A binder for this site on SdpR, a transcriptional repressor from Actinomycetes, has to satisfy several kinds of chemistry at once. Positively charged arginines lie among small polar and hydrophobic residues, spread over helices, strands and loops, and any polar group that gives up water on binding needs a partner in return.

Target sequence: MHALDVLGDPVRRRTLELLAEGERSSGEVSSVIRAEFGISQPAVSQHLRVLREAGFASVRAEGTRRLYAVEAAPLREVDRWLDRFRGFWEQRLDALGTELARGKRQRRLDQGRGGDSQKPTEKPKNGTDTS

The starting binder is a 125-residue nanobody (VHH): QVQLVESGGGSVQAGGSLRLSCAASGYTSGIYAYGWFRQAPGKEREGVAALDTDTGLLYYADSVKGRFTVSLDNAKNTVYLQMNSLKPEDTALYYCAAATFTPDDQFDPDEYDYWGQGTQVTVSA

Predicted complex (target, then binder):
Amino acid sequence: MHALDVLGDPVRRRTLELLAEGERSSGEVSSVIRAEFGISQPAVSQHLRVLREAGFASVRAEGTRRLYAVEAAPLREVDRWLDRFRGFWEQRLDALGTELARGKRQRRLDQGRGGDSQKPTEKPKNGTDTS
Amino acid sequence: QVQLVESGGGSVQAGGSLRLSCAASGYTSGIYAYGWFRQAPGKEREGVAALDTDTGLLYYADSVKGRFTVSLDNAKNTVYLQMNSLKPEDTALYYCAAATFTPDDQFDPDEYDYWGQGTQVTVSA
Repeated sequence: MHALDVLGDPVRRRTLELLAEGERSSGEVSSVIRAEFGISQPAVSQHLRVLREAGFASVRAEGTRRLYAVEAAPLREVDRWLDRFRGFWEQRLDALGTELARGKRQRRLDQGRGGDSQKPTEKPKNGTDTS
Repeated sequence: QVQLVESGGGSVQAGGSLRLSCAASGYTSGIYAYGWFRQAPGKEREGVAALDTDTGLLYYADSVKGRFTVSLDNAKNTVYLQMNSLKPEDTALYYCAAATFTPDDQFDPDEYDYWGQGTQVTVSA
């Protein structure tokens, strides 16, 4: 099952949010999910199984209890997939940042363009977008 | 609708071994845990060993760790409890149980939906 198919379910997304706050027992997850969604205990168990089998959650025994934790690896895959689209807004943000830097550099140089780095390489007022 | 039938109980001297079997039939694909419980006369039913069917995680009561082993044969839908180095304190009626959801506490009998009839284990000094 593709990571996005797993995350397409609102119960599974909410379950991962709970686990991101810290490890939870199956009873702790079941209590919250049943209250919020009105589904049965076997249905919660099935969602937890899907999350574990897809690698979004890991399980360990602690005494007589079963503890779940969120796993980052499939979330990193989703994040990597999103990288294909970040350019639509990051390019716009980068372009704005570049224009601000270019304007500062232009005022400092005042004559034609200087070939300097990301921020003009030297000076303070256009001091460098060390900031 | 799951039926559980235990077998393998009996009498043995201290230090001996027994293997209990629990044959599960019916809708076993919906089972999330199998548990072995025991009850000695005058005592409450207590968890002995449990098996998580999803992950294979195993749980044992402190009193039996290192002596008892629980296992599942998926092909036969049969749960086993291998009991080694038996002590008189292990004398009890042993029950197999199955849960239709993931138990929060593997040794809470209230979280198990199906129960076998029990098989007697008697360990003489």

All structures and outcomes here are computed rather than measured. Residues are numbered sequentially along each chain, not by an antibody scheme. Each mutant is made from the best design so far and compared with it, and substitutions always refer to the binder.

## Mutant 1: F101N

F101N, in the binder's CDR3, is predicted to strongly disfavor binding. F101 rests against the target's Q41 and P42. Asparagine still reaches both, although the binder's T102 loses its hydrogen bond to target R66. A small polar amide is probably a poor replacement for a broad aromatic face against a proline ring. F101 stays.

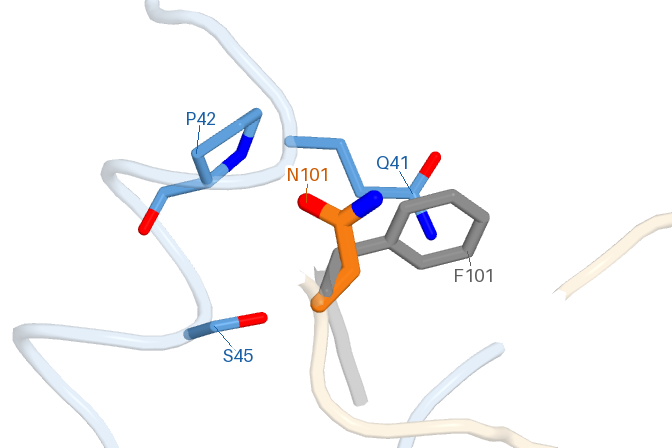
F101N beside target Q41, P42 and S45, with the old side chain in gray, the new one in orange and target residues in blue. Throughout, dashed lines are the polar contacts of just the one model drawn; the discussion ignores those that don't recur across predictions.

## Mutant 2: Y32L

Y32L is likely a setback. Y32, in CDR1, lies against the target's helical residues S45 and R49, which leucine only grazes. The binder's D54 also loses its salt bridges to target R49 and R52 and its packing against R52. Leucine seems too short to cover this patch, and tyrosine is kept.

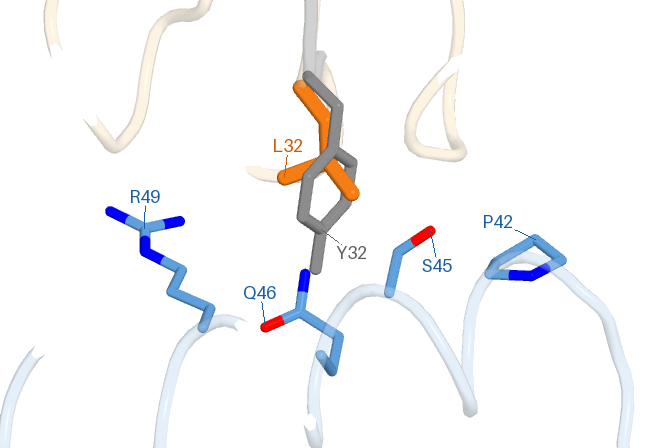
Y32L with target P42, S45, Q46 and R49.

## Mutant 3: D104Y

The prediction for D104Y: strongly affinity-reducing. This CDR3 aspartate hydrogen-bonds to target S25 and the backbone of G27, packs against G27, and forms a salt bridge with target R65. The mutant cannot be placed reliably on the target, so its contacts are unknown. A bulky, neutral ring presumably cannot do the work of the compact carboxylate, which stays.

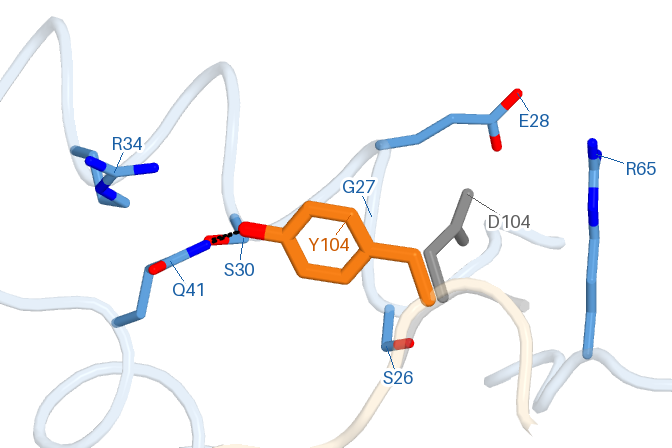
D104Y with target S26, G27, E28, S30, R34, Q41 and R65.

## Mutant 4: Q106M

With Q106M, the binder's predicted affinity holds steady. Either residue at this CDR3 position leans on target T64 and makes a backbone-to-backbone hydrogen bond with it. That bond needs no particular side chain, which may explain why the glutamine amide is dispensable. With nothing gained, the substitution is not carried forward.

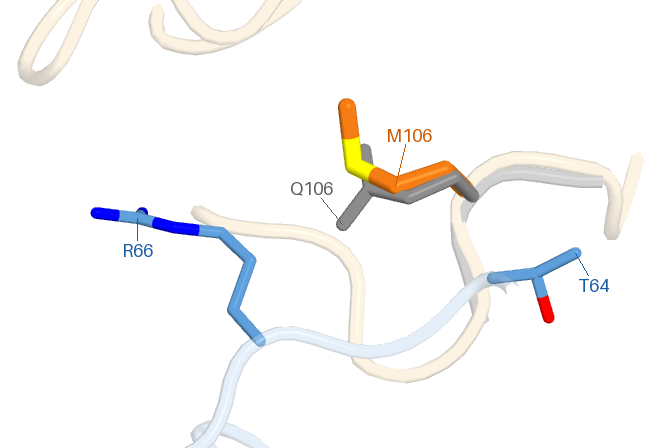
Q106M with target T64 and R66.

## Mutant 5: Y32H

Variant Y32H, modelled against the target, shows a loss in affinity. Histidine keeps the packing on target S45 and R49 and adds a backbone hydrogen bond to R66, while the binder's S29 and I31 gain backbone hydrogen bonds to target R49. However, binder D54 loses its packing and salt bridge with target R52. That loss, or the smaller ring, may outweigh the new bonds. Y32 remains.

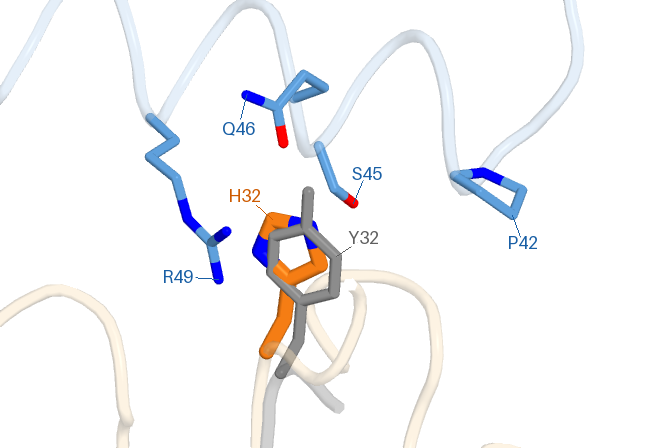
Y32H with target P42, S45, Q46 and R49.

## Mutant 6: F101D

F101D is expected to disfavor binding by a wide margin. Aspartate touches target P42 but no longer Q41. Packing is also lost elsewhere: binder Y32 from target S45, binder D54 from target R52, and binder T102 from target S26. As with asparagine, a small polar group appears unable to replace the ring, and this one brings a charge that finds no salt bridge. The mutant is dropped.

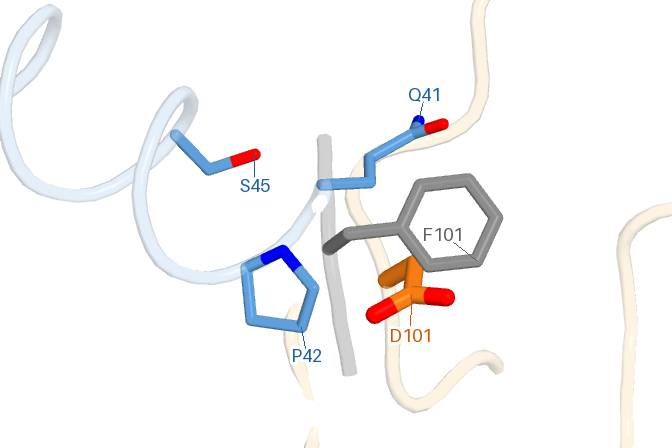
F101D with target Q41, P42 and S45.

## Mutant 7: Q106D

Q106D is likely an improvement. Aspartate keeps the backbone hydrogen bond with target T64 and trades packing there for a salt bridge to target R66. The binder's Y59 gains hydrogen bonds to target R66 and the R65 backbone, along with packing on R65.

In exchange, target R66 loses its salt bridge with binder D54 and its hydrogen bond with binder T102, and D54 stops packing against target R52. Since neutral methionine makes no difference here, the charge is the probable source of the benefit. Q106D is carried forward.

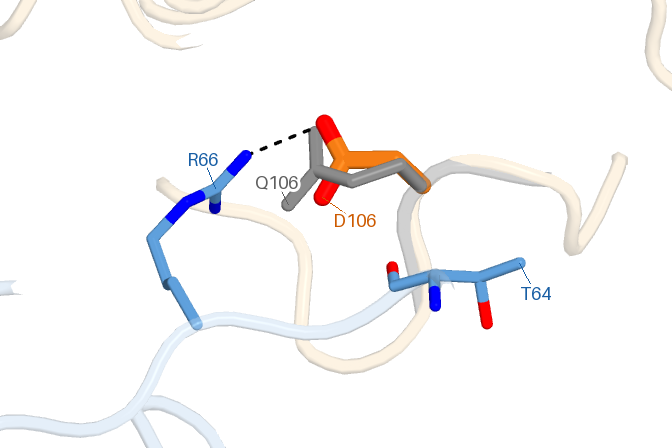
Q106D with target T64 and R66.

## Mutant 8: F101Y

The prediction for F101Y: affinity-enhancing. Tyrosine sits against target Q41 and P42 just as phenylalanine does, preserving the aromatic face that asparagine and aspartate lack. No new hydrogen bond appears for the hydroxyl, so the contacts do not explain the gain. The best design so far becomes F101Y/Q106D.

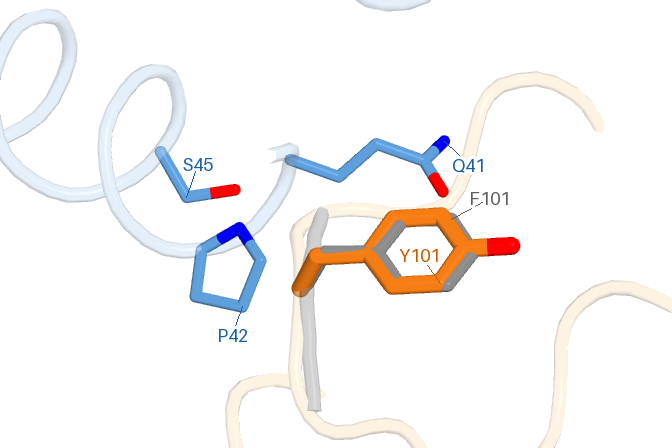
F101Y with target Q41, P42 and S45.

## Mutant 9: Y59E

When the binder is modified by Y59E, its computed affinity falls. Y59, in CDR2, spreads over target A61, T64, R65 and R66, hydrogen-bonding to R66 and the backbone of R65. Glutamate retains only the T64 contact and pairs with neither arginine. Binder P103 also loses a backbone hydrogen bond to target R66. New contacts from binder Y32 and D106 apparently cannot make up for the ring's coverage, so Y59 stays.

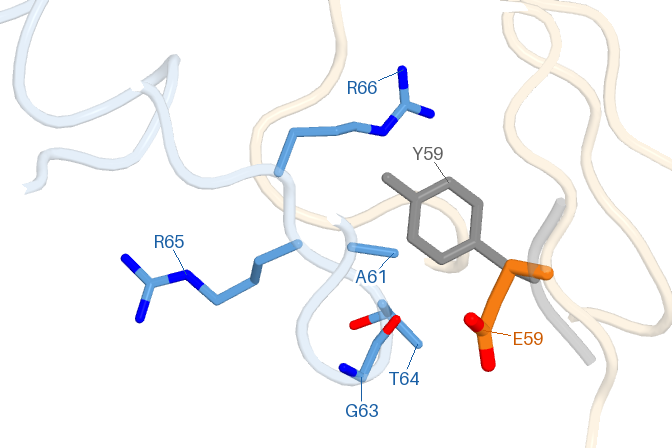
Y59E with target A61, G63, T64, R65 and R66.

## Mutant 10: T102Y

Variant T102Y shows a predicted gain in affinity. In CDR3, threonine contacts target S26 and R66 and hydrogen-bonds to S45 through both backbone and side chain. Tyrosine keeps the backbone bond and now packs against target S45, L48 and R66.

Reaching the hydrophobic L48 plausibly pays for the polar contacts given up, which include binder D54's salt bridge and backbone hydrogen bond to target R52, and binder Y59's hydrogen bond to target R66. The best design so far is now F101Y/T102Y/Q106D.

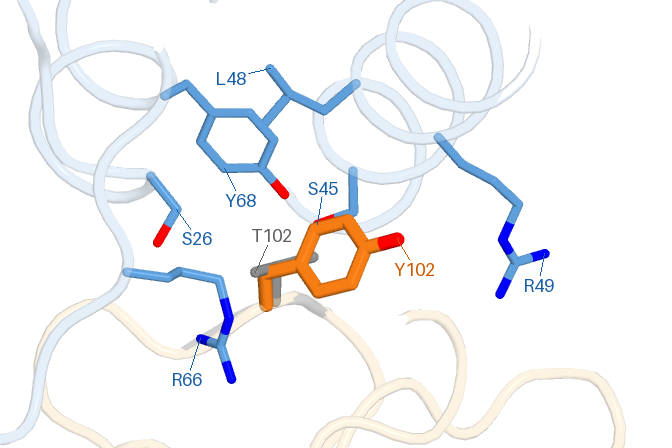
T102Y with target S26, S45, L48, R49, R66 and Y68.

## Mutant 11: Y102D

Y102D is predicted to weigh heavily against binding. Aspartate forms a salt bridge with target R66 and a hydrogen bond with target Y68, but gives up the packing on S45 and L48. Other contacts shift both ways: binder D54 regains its bridge to target R52, for example, while binder Y59 loses its bond to the target R65 backbone. Nonpolar coverage seems worth more here than an extra charge pair, and Y102 is kept.

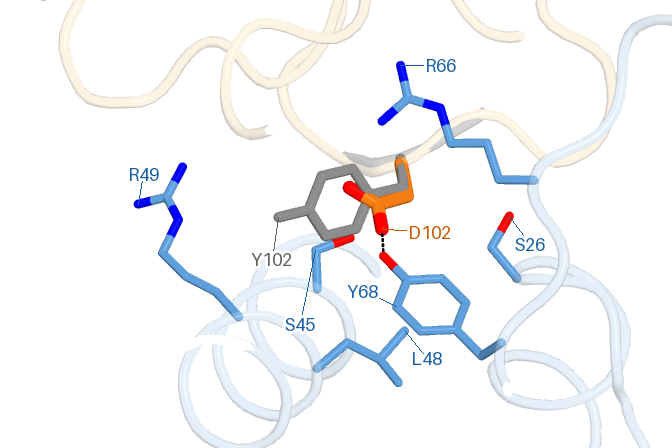
Y102D with target S26, S45, L48, R49, R66 and Y68.

## Mutant 12: Y32E

Y32E is likely a major setback. It removes the ring that lies against target S45 and R49, and the model finds no trustworthy arrangement for the resulting complex. Glutamate could in principle pair with R49, but together with leucine and histidine, this result suggests that the position depends on tyrosine's large, flat side chain. Y32 is retained.

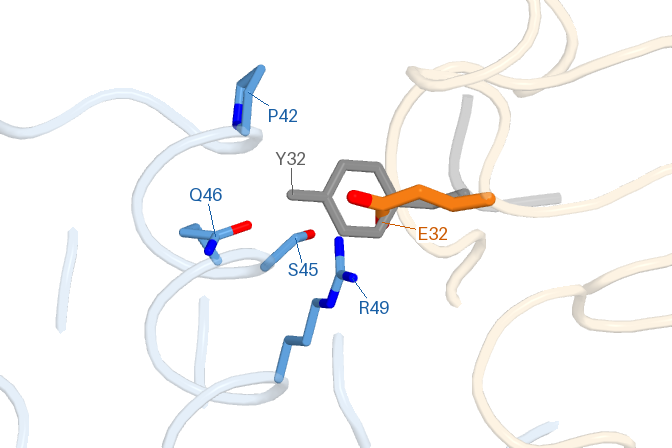
Y32E with target P42, S45, Q46 and R49.

## Mutant 13: L57R

The prediction for L57R: sharply affinity-reducing. L57, in CDR2, lies along the target strand at V59, R60 and A61, whereas arginine contacts only A61. Binder T55 slips off target V59, and binder Y59 loses its hold on target R65. The likely costs are lost hydrophobic packing and a positive charge brought to an arginine-rich surface. Leucine stays.

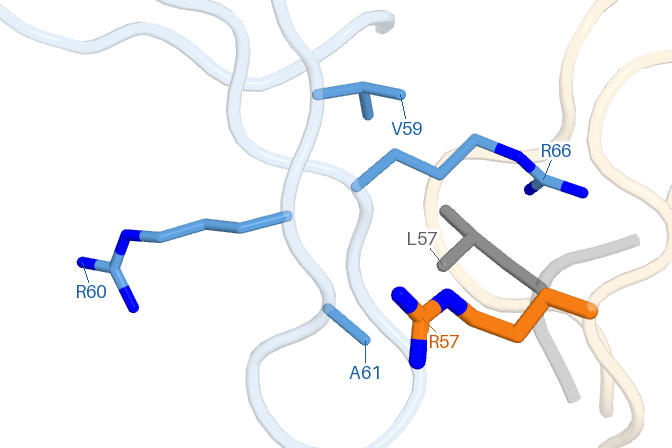
L57R with target V59, R60, A61 and R66.

## Mutant 14: Y102F

With Y102F, the modelled affinity is about unchanged. Phenylalanine reproduces the packing on target S45, L48 and R66 and the backbone hydrogen bond to S45. Binder D54 recovers its salt bridge and backbone bond to target R52, without a net benefit. This points to the ring, more than the hydroxyl, as the useful part of Y102. The best design so far keeps tyrosine.

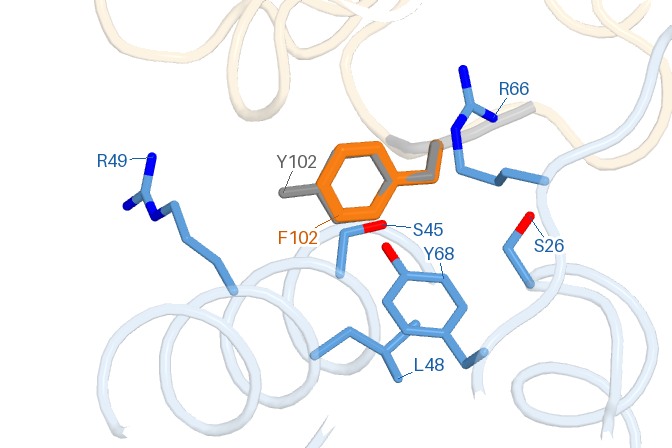
Y102F with target S26, S45, L48, R49, R66 and Y68.

## Mutant 15: D52P

Variant D52P gives a computed loss in affinity. The binder's D52, in CDR2, forms a salt bridge with target R66, a residue that proline scarcely reaches. Binder Y32 gains contacts with target Q46, and binder T53 a hydrogen bond to target R49. These seem not to offset the missing charge pair, and proline may also constrain the backbone unfavorably. D52 remains.

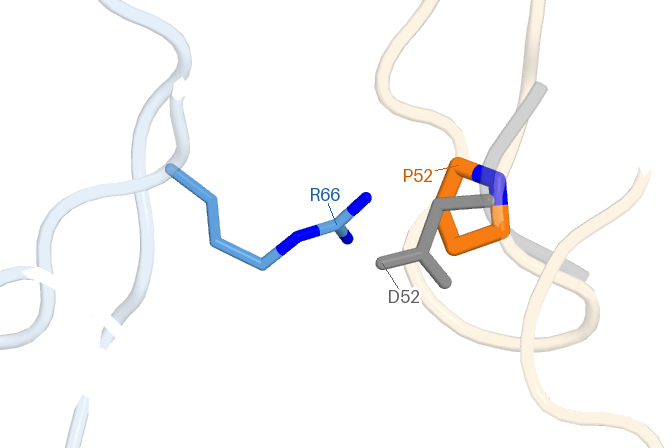
D52P with target R66.

## Mutant 16: Y102W

Y102W, within the binding region, is predicted to disfavor binding. Tryptophan keeps all of tyrosine's contacts and extends to target R49, and binder D54 regains its salt bridge to target R52. The contacts therefore do not account for the decline, though the larger ring may fit less comfortably. The substitution is not kept.

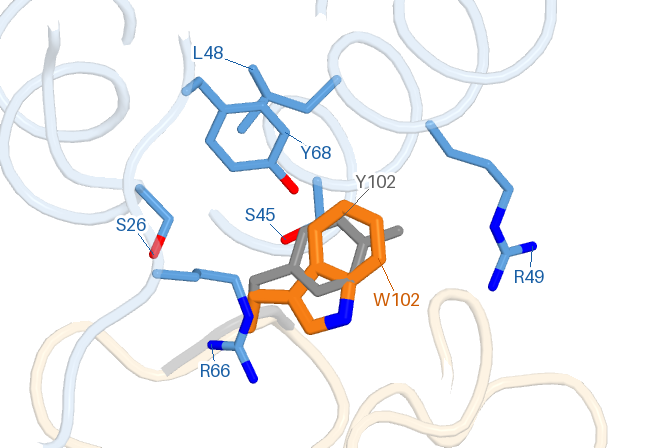
Y102W with target S26, S45, L48, R49, R66 and Y68.

## Mutant 17: Y102E

Y102E is likely a step backward. Glutamate keeps the backbone bond to target S45, packs against S45, R66 and Y68, hydrogen-bonds to Y68 and forms a salt bridge with target R52. Like aspartate, it misses target L48. Its longer chain preserves more packing, perhaps explaining the milder penalty, but partly burying a carboxylate is probably still costly. Y102 stays.

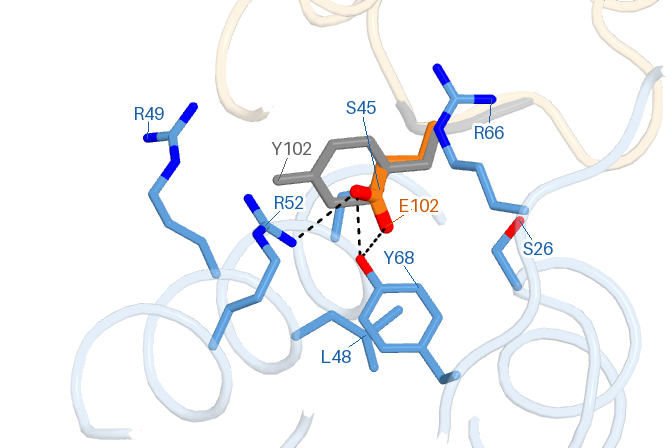
Y102E with target S26, S45, L48, R49, R52, R66 and Y68.

## Mutant 18: D54Q

The prediction for D54Q: affinity-neutral. At this CDR2 position, glutamine still rests against target R49, losing the salt bridge to it but gaining a backbone hydrogen bond to target R52. Either the changes balance or the bridge contributes little in this design. D54 is left in place.

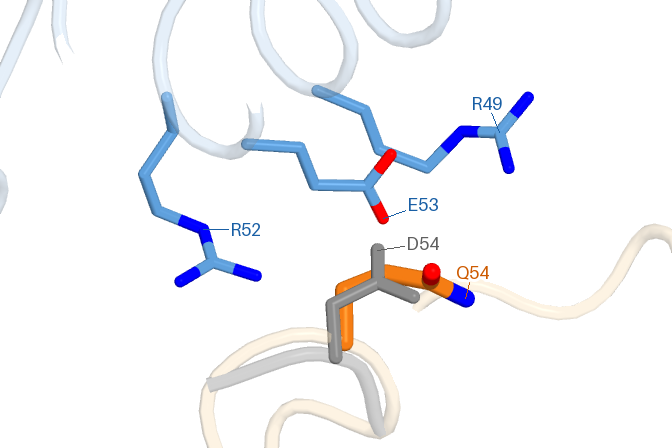
D54Q with target R49, R52 and E53.

## The final design and what the target wants

The best design overall is F101Y/T102Y/Q106D, with all its substitutions in CDR3. It is predicted to bind far better than the starting nanobody, and its interface is modelled with confidence.

Final sequence: QVQLVESGGGSVQAGGSLRLSCAASGYTSGIYAYGWFRQAPGKEREGVAALDTDTGLLYYADSVKGRFTVSLDNAKNTVYLQMNSLKPEDTALYYCAAATYYPDDDFDPDEYDYWGQGTQVTVSA

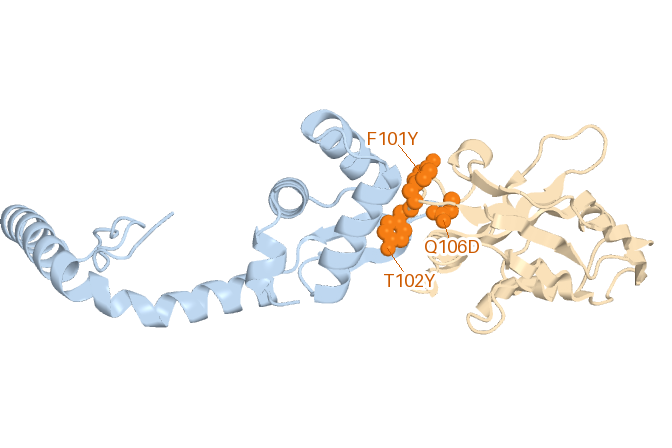
The final complex, with the target in pale blue, the binder in pale orange and the F101Y/T102Y/Q106D side chains as orange spheres.

The predictions favor aromatic rings against the target's helical surface. Binder position 101 does best with tyrosine over target Q41 and P42. Position 102 takes tyrosine or phenylalanine against target S45, L48 and the nearby R66, and position 32 prefers tyrosine against target S45 and R49. Along the target's strands and the loop between them, binder L57 supplies hydrophobic packing and Y59 broad aromatic coverage.

Negative charge is favored at particular places: binder D104, which engages target S25, G27 and R65, and binder D52 and D106, which pair with target R66. The charge on binder D54 appears optional.

The predictions argue against adding acids simply because the target is rich in arginine. Replacing the ring at binder position 32, 59, 101 or 102 with a carboxylate fares worse in every case tried, even when a salt bridge forms. They also disfavor smaller side chains at 32 and 101, proline at 52, arginine at 57, tryptophan at 102 and tyrosine at 104.